# Nanobody substitutions against putative ribonuclease VapC43

Target, bacterial putative ribonuclease VapC43: MSFGIDVNILLYASDRSSPWHEKASAFLQRCAAGSEVFCIAWVTAQSYLRMATHGSIFAQPLSADEAAGNVEALLALPHCRALWEDEGFWEVYR

Starting nanobody, numbered sequentially rather than by an antibody scheme: QVQLQESGGGLVQAGGSLRLSCAASGSISSRYFRGWYRQAPGKQREFVAISGSFPYLYAGSVKGRFTISRDNAKNTVYLQMNSLEPEDTAVYYCNVRRSSRKYWGQGTQVTVSA

Folding the sequences together gives this model.
């Protein structure tokens, strides 16, 4: 059984000022250390890139490279899967 | 123009510790560090530890034993490896990504004897 990562988990983990930062970070670590497959949907990746780089959302927004790198770091996990039709979309969009 | 140099590998007895270093040169900052990977002979490269701009994530087999740290002033990322086991024997690589390009070092050998 697999599940999708909510974009808010990624945003909270990216924002040390969030009151949910520690819980989100701990959740991602459990995902990485466990064996259950988890997924990042295209809309999740797209929303994360948009929101994590937006100055009106974060006091210290991420660069596009940093945000894309966070997604790619998760996708490098052996049990993390991308749910998008073509990796070509990722290379073009990013 | 970007070069990554892993160092700190060696031969160690089980239970021992090593600290690997990944120094970047050229235009790449250690803040773009993506992770540590390892490859044992005859096996595929596997994830050891990865980082973005915030949480450091570890493979289950190394969690609690390995720790990433960064020294941005020295443009270097470290992997502290404690309680080493023979199964940790591998060539260890760091990687960095900036823009669309990924950069890898040559690797540093870690050998853990029983």
């Amino acid at each position: 059984m697999s599940f999708g990562i909510d974009v808010n988990i990624l945003l909270y983990a990216s924002d040390r000022s969030s009151p949910w930062h520690e819980k989100a970070s701990a959740f991602l670590q459990r995902c990485a250390a466990g064996s259950e497959v988890f997924c990042i949907a295209w809309v999740t990746a797209q929303s994360y890139l948009r929101m994590a780089t937006h100055g009106s959302i974060f006091a210290q927004p991420l660069s596009a490279d940093e945000a894309a790198g966070n997604v790619e770091a998760l996708l490098a996990l052996p049990h993390c899967r991308a749910l998008w039709e073509d990796e070509g979309f990722w290379e073009v969009y990013r | 123009q970007v070069q990554l140099q892993e160092s700190g590998g060696g031969l160690v007895q089980a239970g021992g510790s090593l600290r690997l270093s990944c120094a970047a040169s050229g235009s790449i900052s250690s803040r773009y560090f993506r992770g540590w990977y390892r490859q044992a002979p005859g096996k595929q490269r596997e994830f050891v530890a990865i980082s973005g701009s915030f949480p450091y994530l570890y493979a289950g087999s190394v969690k609690g034993r390995f720790t990433i740290s960064r020294d941005n002033a020295k443009n270097t990322v470290y992997l502290q490896m404690n309680s080493l086991e023979p199964e940790d024997t591998a060539v260890y690589y760091c990687n960095v990504r900036r823009s669309s390009r990924k950069y890898w070092g040559q690797g540093t050998q870690v050998t853990v004897s029983a």

All structures and binding effects here were computed, not measured.

## CDR1 and CDR2 along the target helices

Candidate 1 changed the binder's Arg34 to Met and Ser53 to Asn. Arg34 had rested on target Gly69, and Ser53 had made a backbone hydrogen bond to target Asn70. The variant was predicted to bind about as tightly as its parent, the starting design, which stayed. Met34 found no steady partner, while Asn53 kept the bond, which needs no particular side chain, and reached target Glu66.

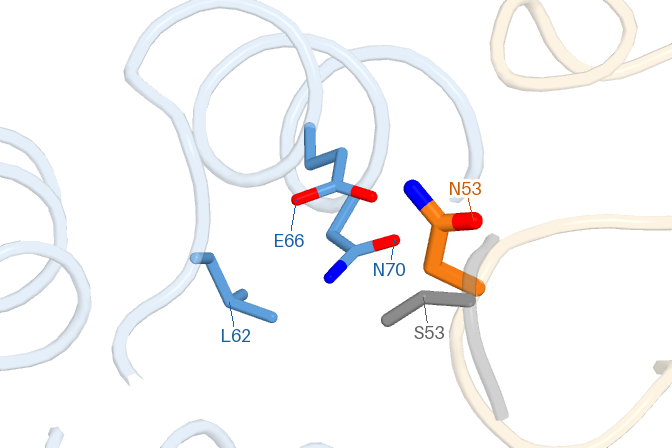
Ser53 to Asn near target Leu62, Glu66 and Asn70, with the old side chain gray, the new one orange and target residues blue. Here and below, any dashes link polar atoms that lie close in one sampled model; the discussion ignores those that don't recur across predictions.

Candidate 2 changed Leu57 to Gly and Tyr58 to Leu. Leu57 had lain against target Leu28, Gln29 and Ala32, and Tyr58's backbone had bonded to that Gln29. Predicted affinity trailed the parent's by a wide margin. No reliable pose emerged, so contacts could not explain the loss, though glycine both removes a nonpolar side chain and loosens the backbone.

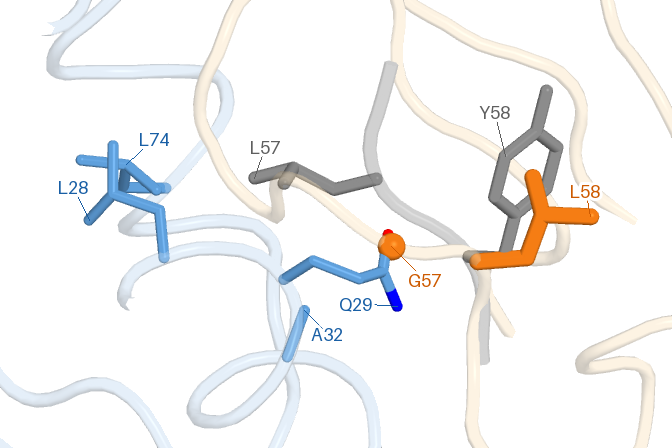
Leu57 to Gly and Tyr58 to Leu, overlaid on the earlier pose beside target Leu28, Gln29, Ala32 and Leu74.

Candidate 3 changed Phe54 to Tyr and, in CDR3, Ser100 to Phe. Phe54 had touched target Ala13 and Asn70; Ser100 had no consistent contact. Computed binding improved greatly, and this became the parent. Tyr54 added target Leu28 and Leu74 and hydrogen-bonded to the backbone of target Asn70. Phe100 met target Asp65 and Arg94, with a backbone bond to the former. Either the added hydroxyl or the new ring could have helped.

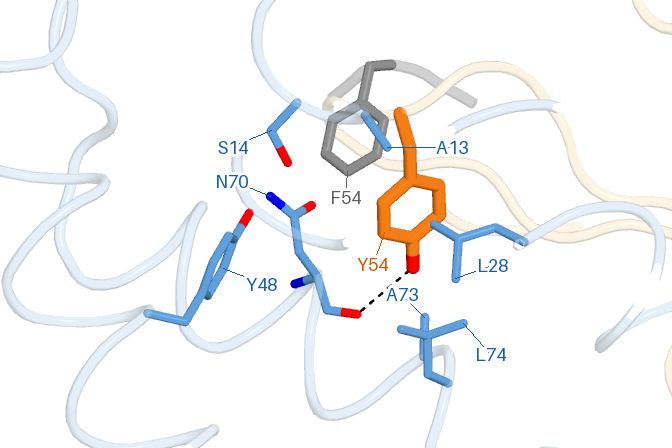
Phe54 to Tyr among target Ala13, Leu28, Asn70 and Leu74.

Candidate 4 changed Tyr54 to Trp and Arg97 to Gln. Tyr54 had held the contacts just described, while Arg97 had formed salt bridges with target Asp65 and Glu72. The models suggested a less potent binder, and the parent stayed. Trp54 spread onto target Leu10, Ser14 and Tyr48 but lost the hydrogen bond, and Gln97 only grazed target Glu72 and Ala76. Lost polar pairings may have outweighed the broader packing.

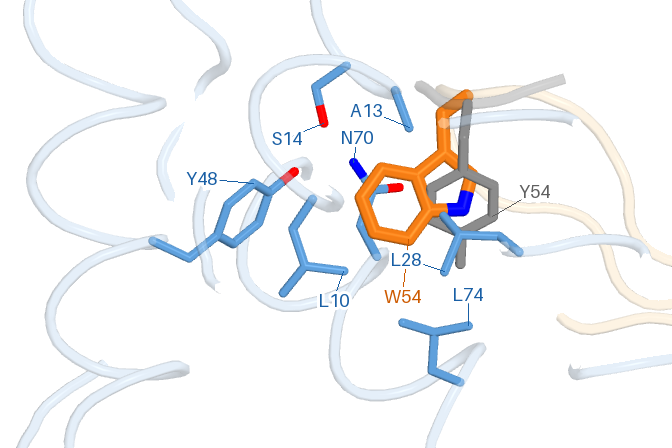
Tyr54 to Trp among target Leu10, Ala13, Ser14, Tyr48 and Asn70.

Candidate 5 changed Phe33 to Val and Pro55 to Leu. Phe33 had lacked a steady contact, and Pro55 had sat against target His21 and Ser25. The pair was predicted to leave the nanobody better able to bind, and was carried forward. The pose shifted: Val33 settled on target Glu72 and Ala73, Leu55 on target Asn70 and Leu74, and CDR1 gained contacts through Ser30 and Arg31, while Arg34 lost its hydrogen bonds. The new seating probably fitted the helices better, though neither substitution could be credited alone.

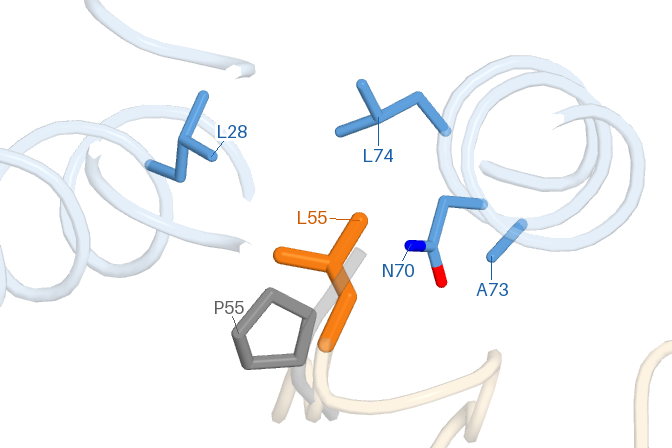
Pro55 to Leu near target Leu28, Asn70 and Leu74, with the old binder overlaid on the new pose.

Candidate 6 changed Arg31 to Asn and Ser51 to Ile. Arg31 had leaned on target Asp65 and Ala68, while Ser51 had skimmed target Ala73. The modelled interaction suffered, so candidate 5 remained the parent. Asn31 hydrogen-bonded to target Asp65 but no longer reached Ala68, and Ile51 made no lasting contact. A long, positive side chain may suit this acidic stretch better.

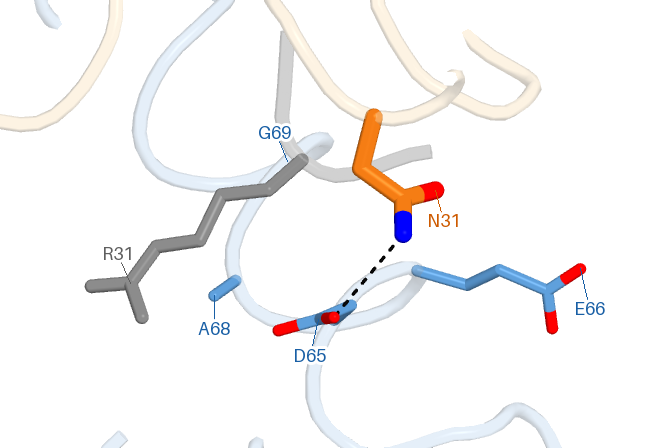
Arg31 to Asn beside target Asp65, Glu66 and Ala68.

## The CDR2 tip and its flanks

Candidate 7 changed Leu55 to Arg and Arg97 to Tyr. In the parent, Leu55 had covered target Asn70 and Leu74, and Arg97 had rested on target Ala76. The variant was predicted to bind far less tightly. The pose moved, leaving Arg55 brushing target His21 and Ser25 and Tyr97 against target Glu72. A charge was plausibly unwelcome on the partly nonpolar surface that leucine had occupied.

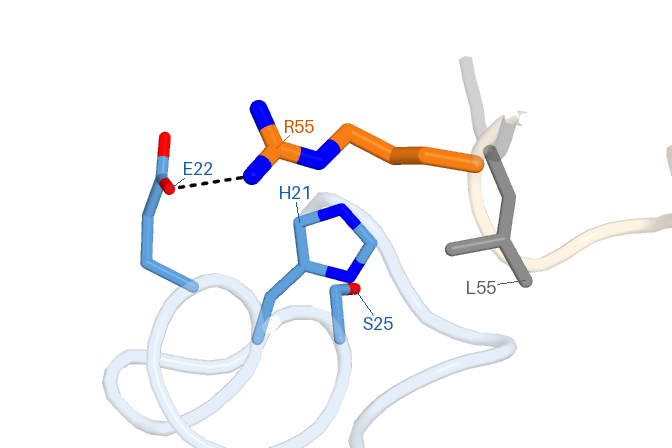
Leu55 to Arg near target His21, Glu22 and Ser25, with the old binder overlaid on the new pose.

Candidate 8 changed Ser53 to Pro and Leu57 to Phe. Ser53 had touched target Glu66 and bonded to Asn70; Leu57 had nestled among target Leu28, Ala32, Leu74 and Leu77. Computed affinity roughly equalled that of the parent, which was retained. Pro53 packed against target Asn70 without the bond. Phe57 kept its predecessor's partners and added target Ala73, suggesting that this hydrophobic patch had room for a ring.

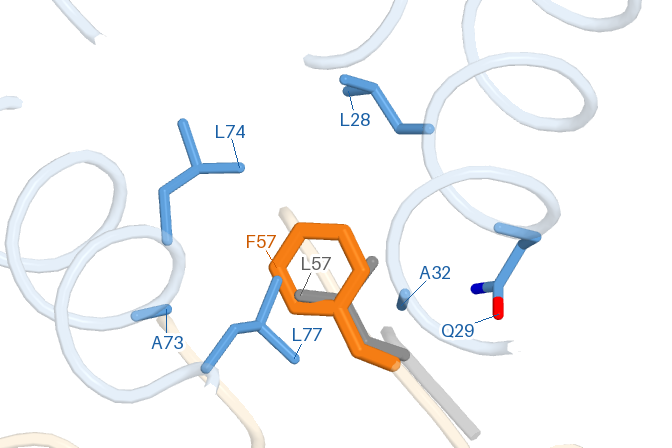
Leu57 to Phe among target Leu28, Ala32, Ala73, Leu74 and Leu77.

Candidate 9 changed Arg31 to Thr and Leu55 to Lys. Arg31 had spanned target Asp65 and Ala68, and Leu55 target Asn70 and Leu74. Predicted binding weakened sharply. Thr31 retained only target Asp65, and Lys55 had no stable contact. Both echoed earlier candidates, pointing again to a cost for shortening position 31 or putting positive charge at 55.

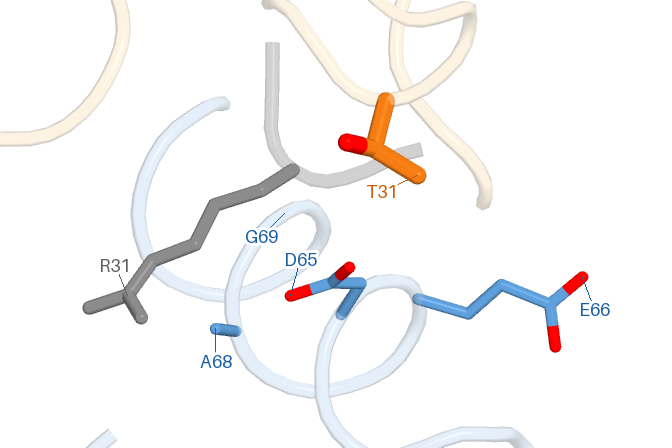
Arg31 to Thr beside target Asp65, Glu66 and Ala68.

Candidate 10 changed Ser53, next to target Glu66 and Asn70, to Thr, and returned Leu55, on target Asn70 and Leu74, to Pro. The models left the binder about equally potent, and the parent stood. Thr53 preserved serine's contacts, while Pro55 kept only target Asn70. Leucine itself thus seemed dispensable when replaced by another nonpolar residue.

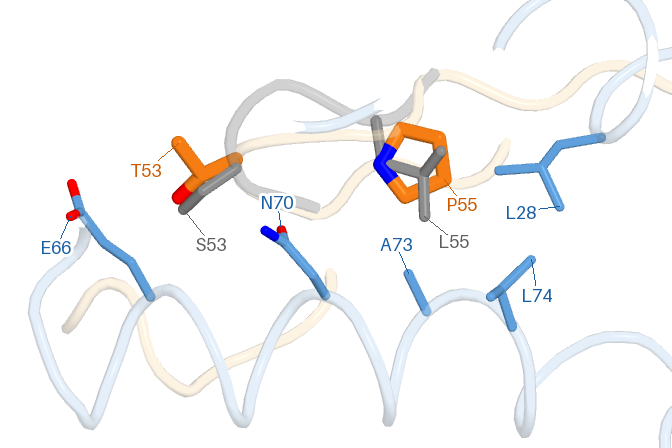
Leu55 to Pro and Ser53 to Thr near target Glu66, Asn70 and Leu74.

Candidate 11 changed Tyr58 to Phe and Arg97 to Glu. Tyr58 had bonded to target Gln29 through its backbone, and Arg97 had touched target Ala76. The variant was expected to be less able to bind. Phe58 kept the bond, but Glu97 made only glancing contact with target Glu72 and Ala76, and binder Ser30 and Arg31 lost their packing. Repulsion between the two glutamates was one possible cause.

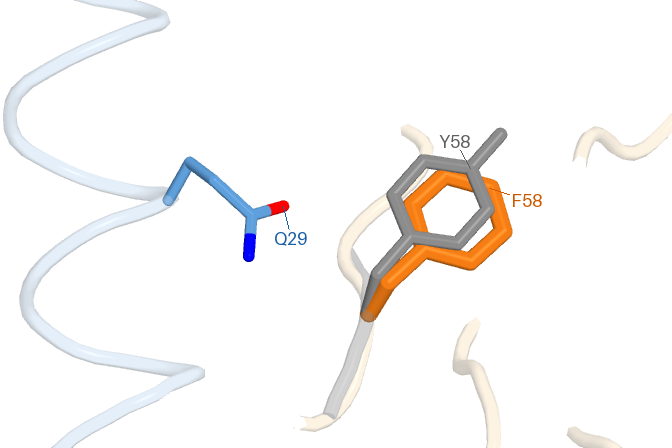
Tyr58 to Phe beside target Gln29.

Candidate 12 changed Gly52 to Ala and Tyr54 to Pro. Gly52 had lightly touched target Gly69, Asn70 and Ala73, and Tyr54 lay on target Leu62 in this parent. The predicted interaction suffered. Ala52 remained marginal, Pro54 met target Ser14, and binder Ser30 and Ser53 lost their hold on target Glu66. Both substitutions restrict the backbone and may have distorted the loop.

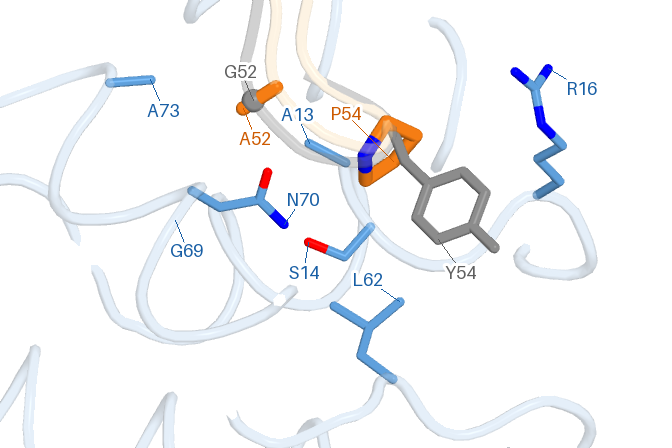
Tyr54 to Pro and Gly52 to Ala near target Ser14, Leu62, Gly69, Asn70 and Ala73.

Candidate 13 changed Leu57 to Gly and Arg97 to Lys. Leu57 had filled the patch of target Leu28, Ala32, Leu74 and Leu77, and Arg97 had contacted target Ala76. This variant was predicted to bind much less tightly than the parent. Lys97 preserved both charge and contact, whereas Gly57 scarcely reached target Gln29 and Ala32. As in candidate 2, removing leucine's nonpolar bulk was the likelier cause.

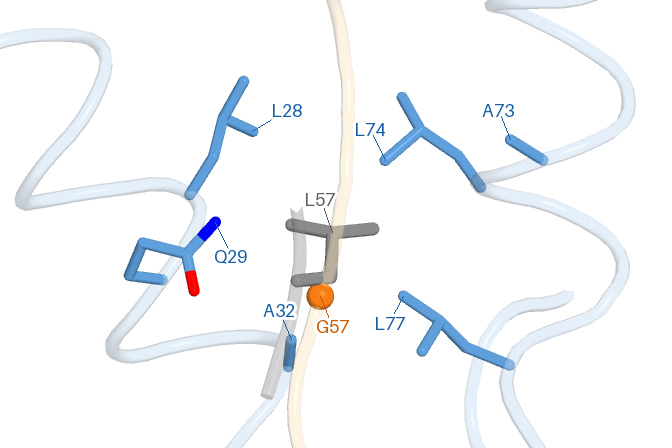
Leu57 to Gly facing target Leu28, Ala32, Leu74 and Leu77.

Candidate 14 changed Tyr54 to Ala and Tyr56 to Asp. The former had touched target Leu62, and the latter's backbone had bonded to target Gln29. Modelled affinity about matched the parent's, and neither was adopted. Ala54 met target Ser14 and made a backbone bond to Asn70, while Asp56 only brushed target Gln29. Neither ring seemed essential in this pose, although new hydrogen bonds from binder Ser53 may have compensated.

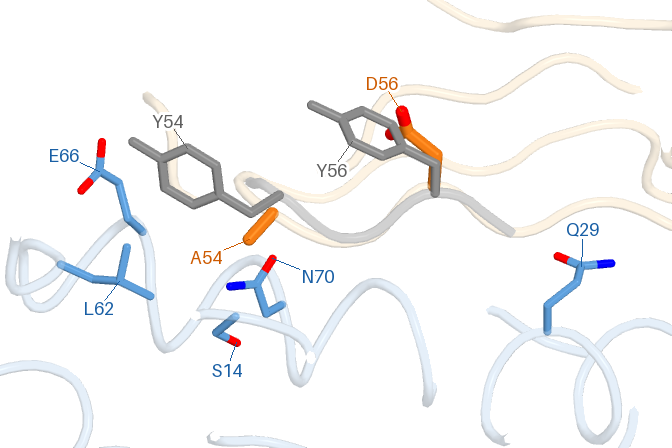
Tyr54 to Ala and Tyr56 to Asp near target Ser14, Gln29, Leu62 and Asn70.

Candidate 15 changed Ser53 to Val and Leu55 to Phe. Ser53 had engaged target Glu66 and Asn70, and Leu55 target Asn70 and Leu74. Predicted binding was essentially unchanged, as was the parent. Val53 kept the same contacts, and Phe55 traded target Leu74 for Ala13 and Leu28, consistent with position 55 accepting varied nonpolar shapes.

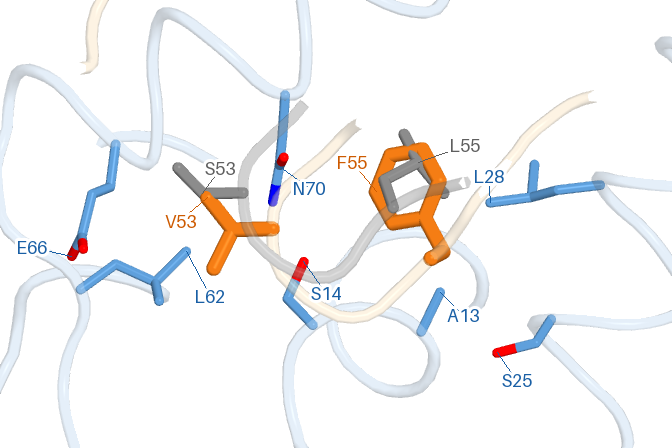
Leu55 to Phe and Ser53 to Val near target Ala13, Leu28, Glu66 and Asn70.

## The Gln29 and Glu72 sides of the target

Candidate 16 changed Tyr58 to Leu and Ser99 to Arg. They had hydrogen-bonded to target Gln29 and Glu72, respectively. The models indicated similar potency, so the parent stayed. Leu58 kept its backbone bond, further implicating Gly57 in candidate 2. Arg99 bonded to target Glu72 through its backbone and formed a salt bridge with target Glu87, without evident net gain.

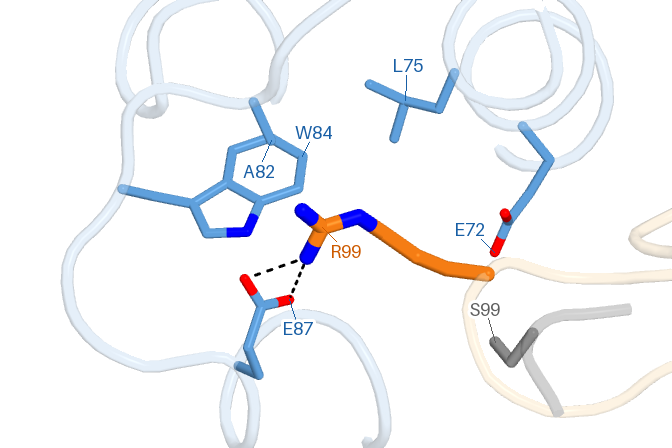
Ser99 to Arg near target Glu72, Trp84 and Glu87.

Candidate 17 changed Tyr56 to Ala and Ser99 to Asn. Tyr56's backbone had bonded to target Gln29, and Ser99 had bonded to target Glu72. The variant was predicted to be about as able to bind as the parent, which it did not replace. Ala56 made only faint contact with target Gln29, and Asn99 held target Glu72 through its backbone, suggesting that neither original side chain was critical.

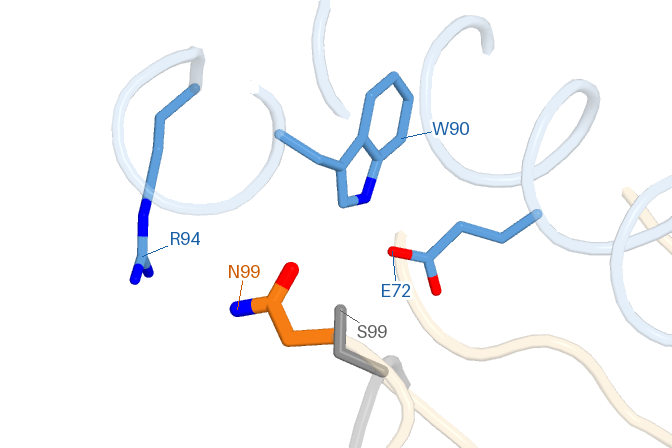
Ser99 to Asn near target Glu72, Trp90 and Arg94.

## The whole interface

The best design was candidate 5, carrying Phe33 to Val, Phe54 to Tyr, Pro55 to Leu and Ser100 to Phe. It had a confidently modelled interface and was predicted to bind far better than the starting nanobody.

Final sequence: QVQLQESGGGLVQAGGSLRLSCAASGSISSRYVRGWYRQAPGKQREFVAISGSYLYLYAGSVKGRFTISRDNAKNTVYLQMNSLEPEDTAVYYCNVRRSFRKYWGQGTQVTVSA

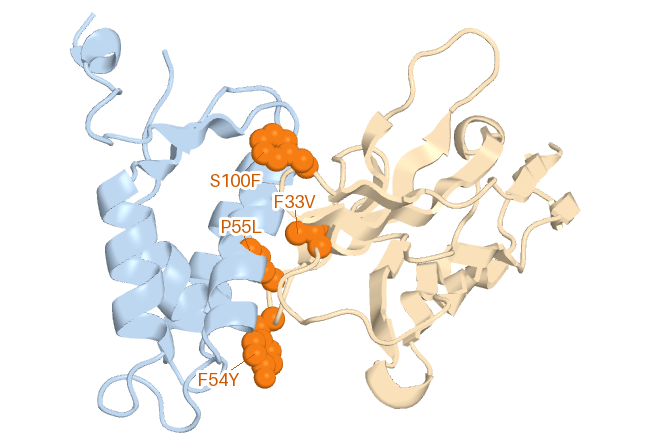
The final complex, with the target pale blue, the binder pale orange and side chains differing from the start as orange spheres.

The predictions favored a binder that covered the target's nonpolar patch of Leu28, Ala32, Ala73, Leu74, Leu77 and Pro78. Binder position 57 needed a bulky hydrophobe, Leu or Phe, supported by Phe47 and Ile50. Position 55 suited nonpolar Leu, Phe or Pro against target Asn70. Along the target's acidic stretch from Asp65 to Glu72, the models favored Val33, Arg31 and Arg97, though every replacement of either arginine came with a second substitution. Binder positions 53, 56, 58 and 99, which hydrogen-bonded largely through the backbone, tolerated varied side chains.

The predictions argued most strongly against glycine at 57 and positive charge at 55, and more tentatively against short side chains at 31, an acid at 97, or Ala52 combined with Pro54. Extra contacts from larger side chains did not reliably improve predicted binding.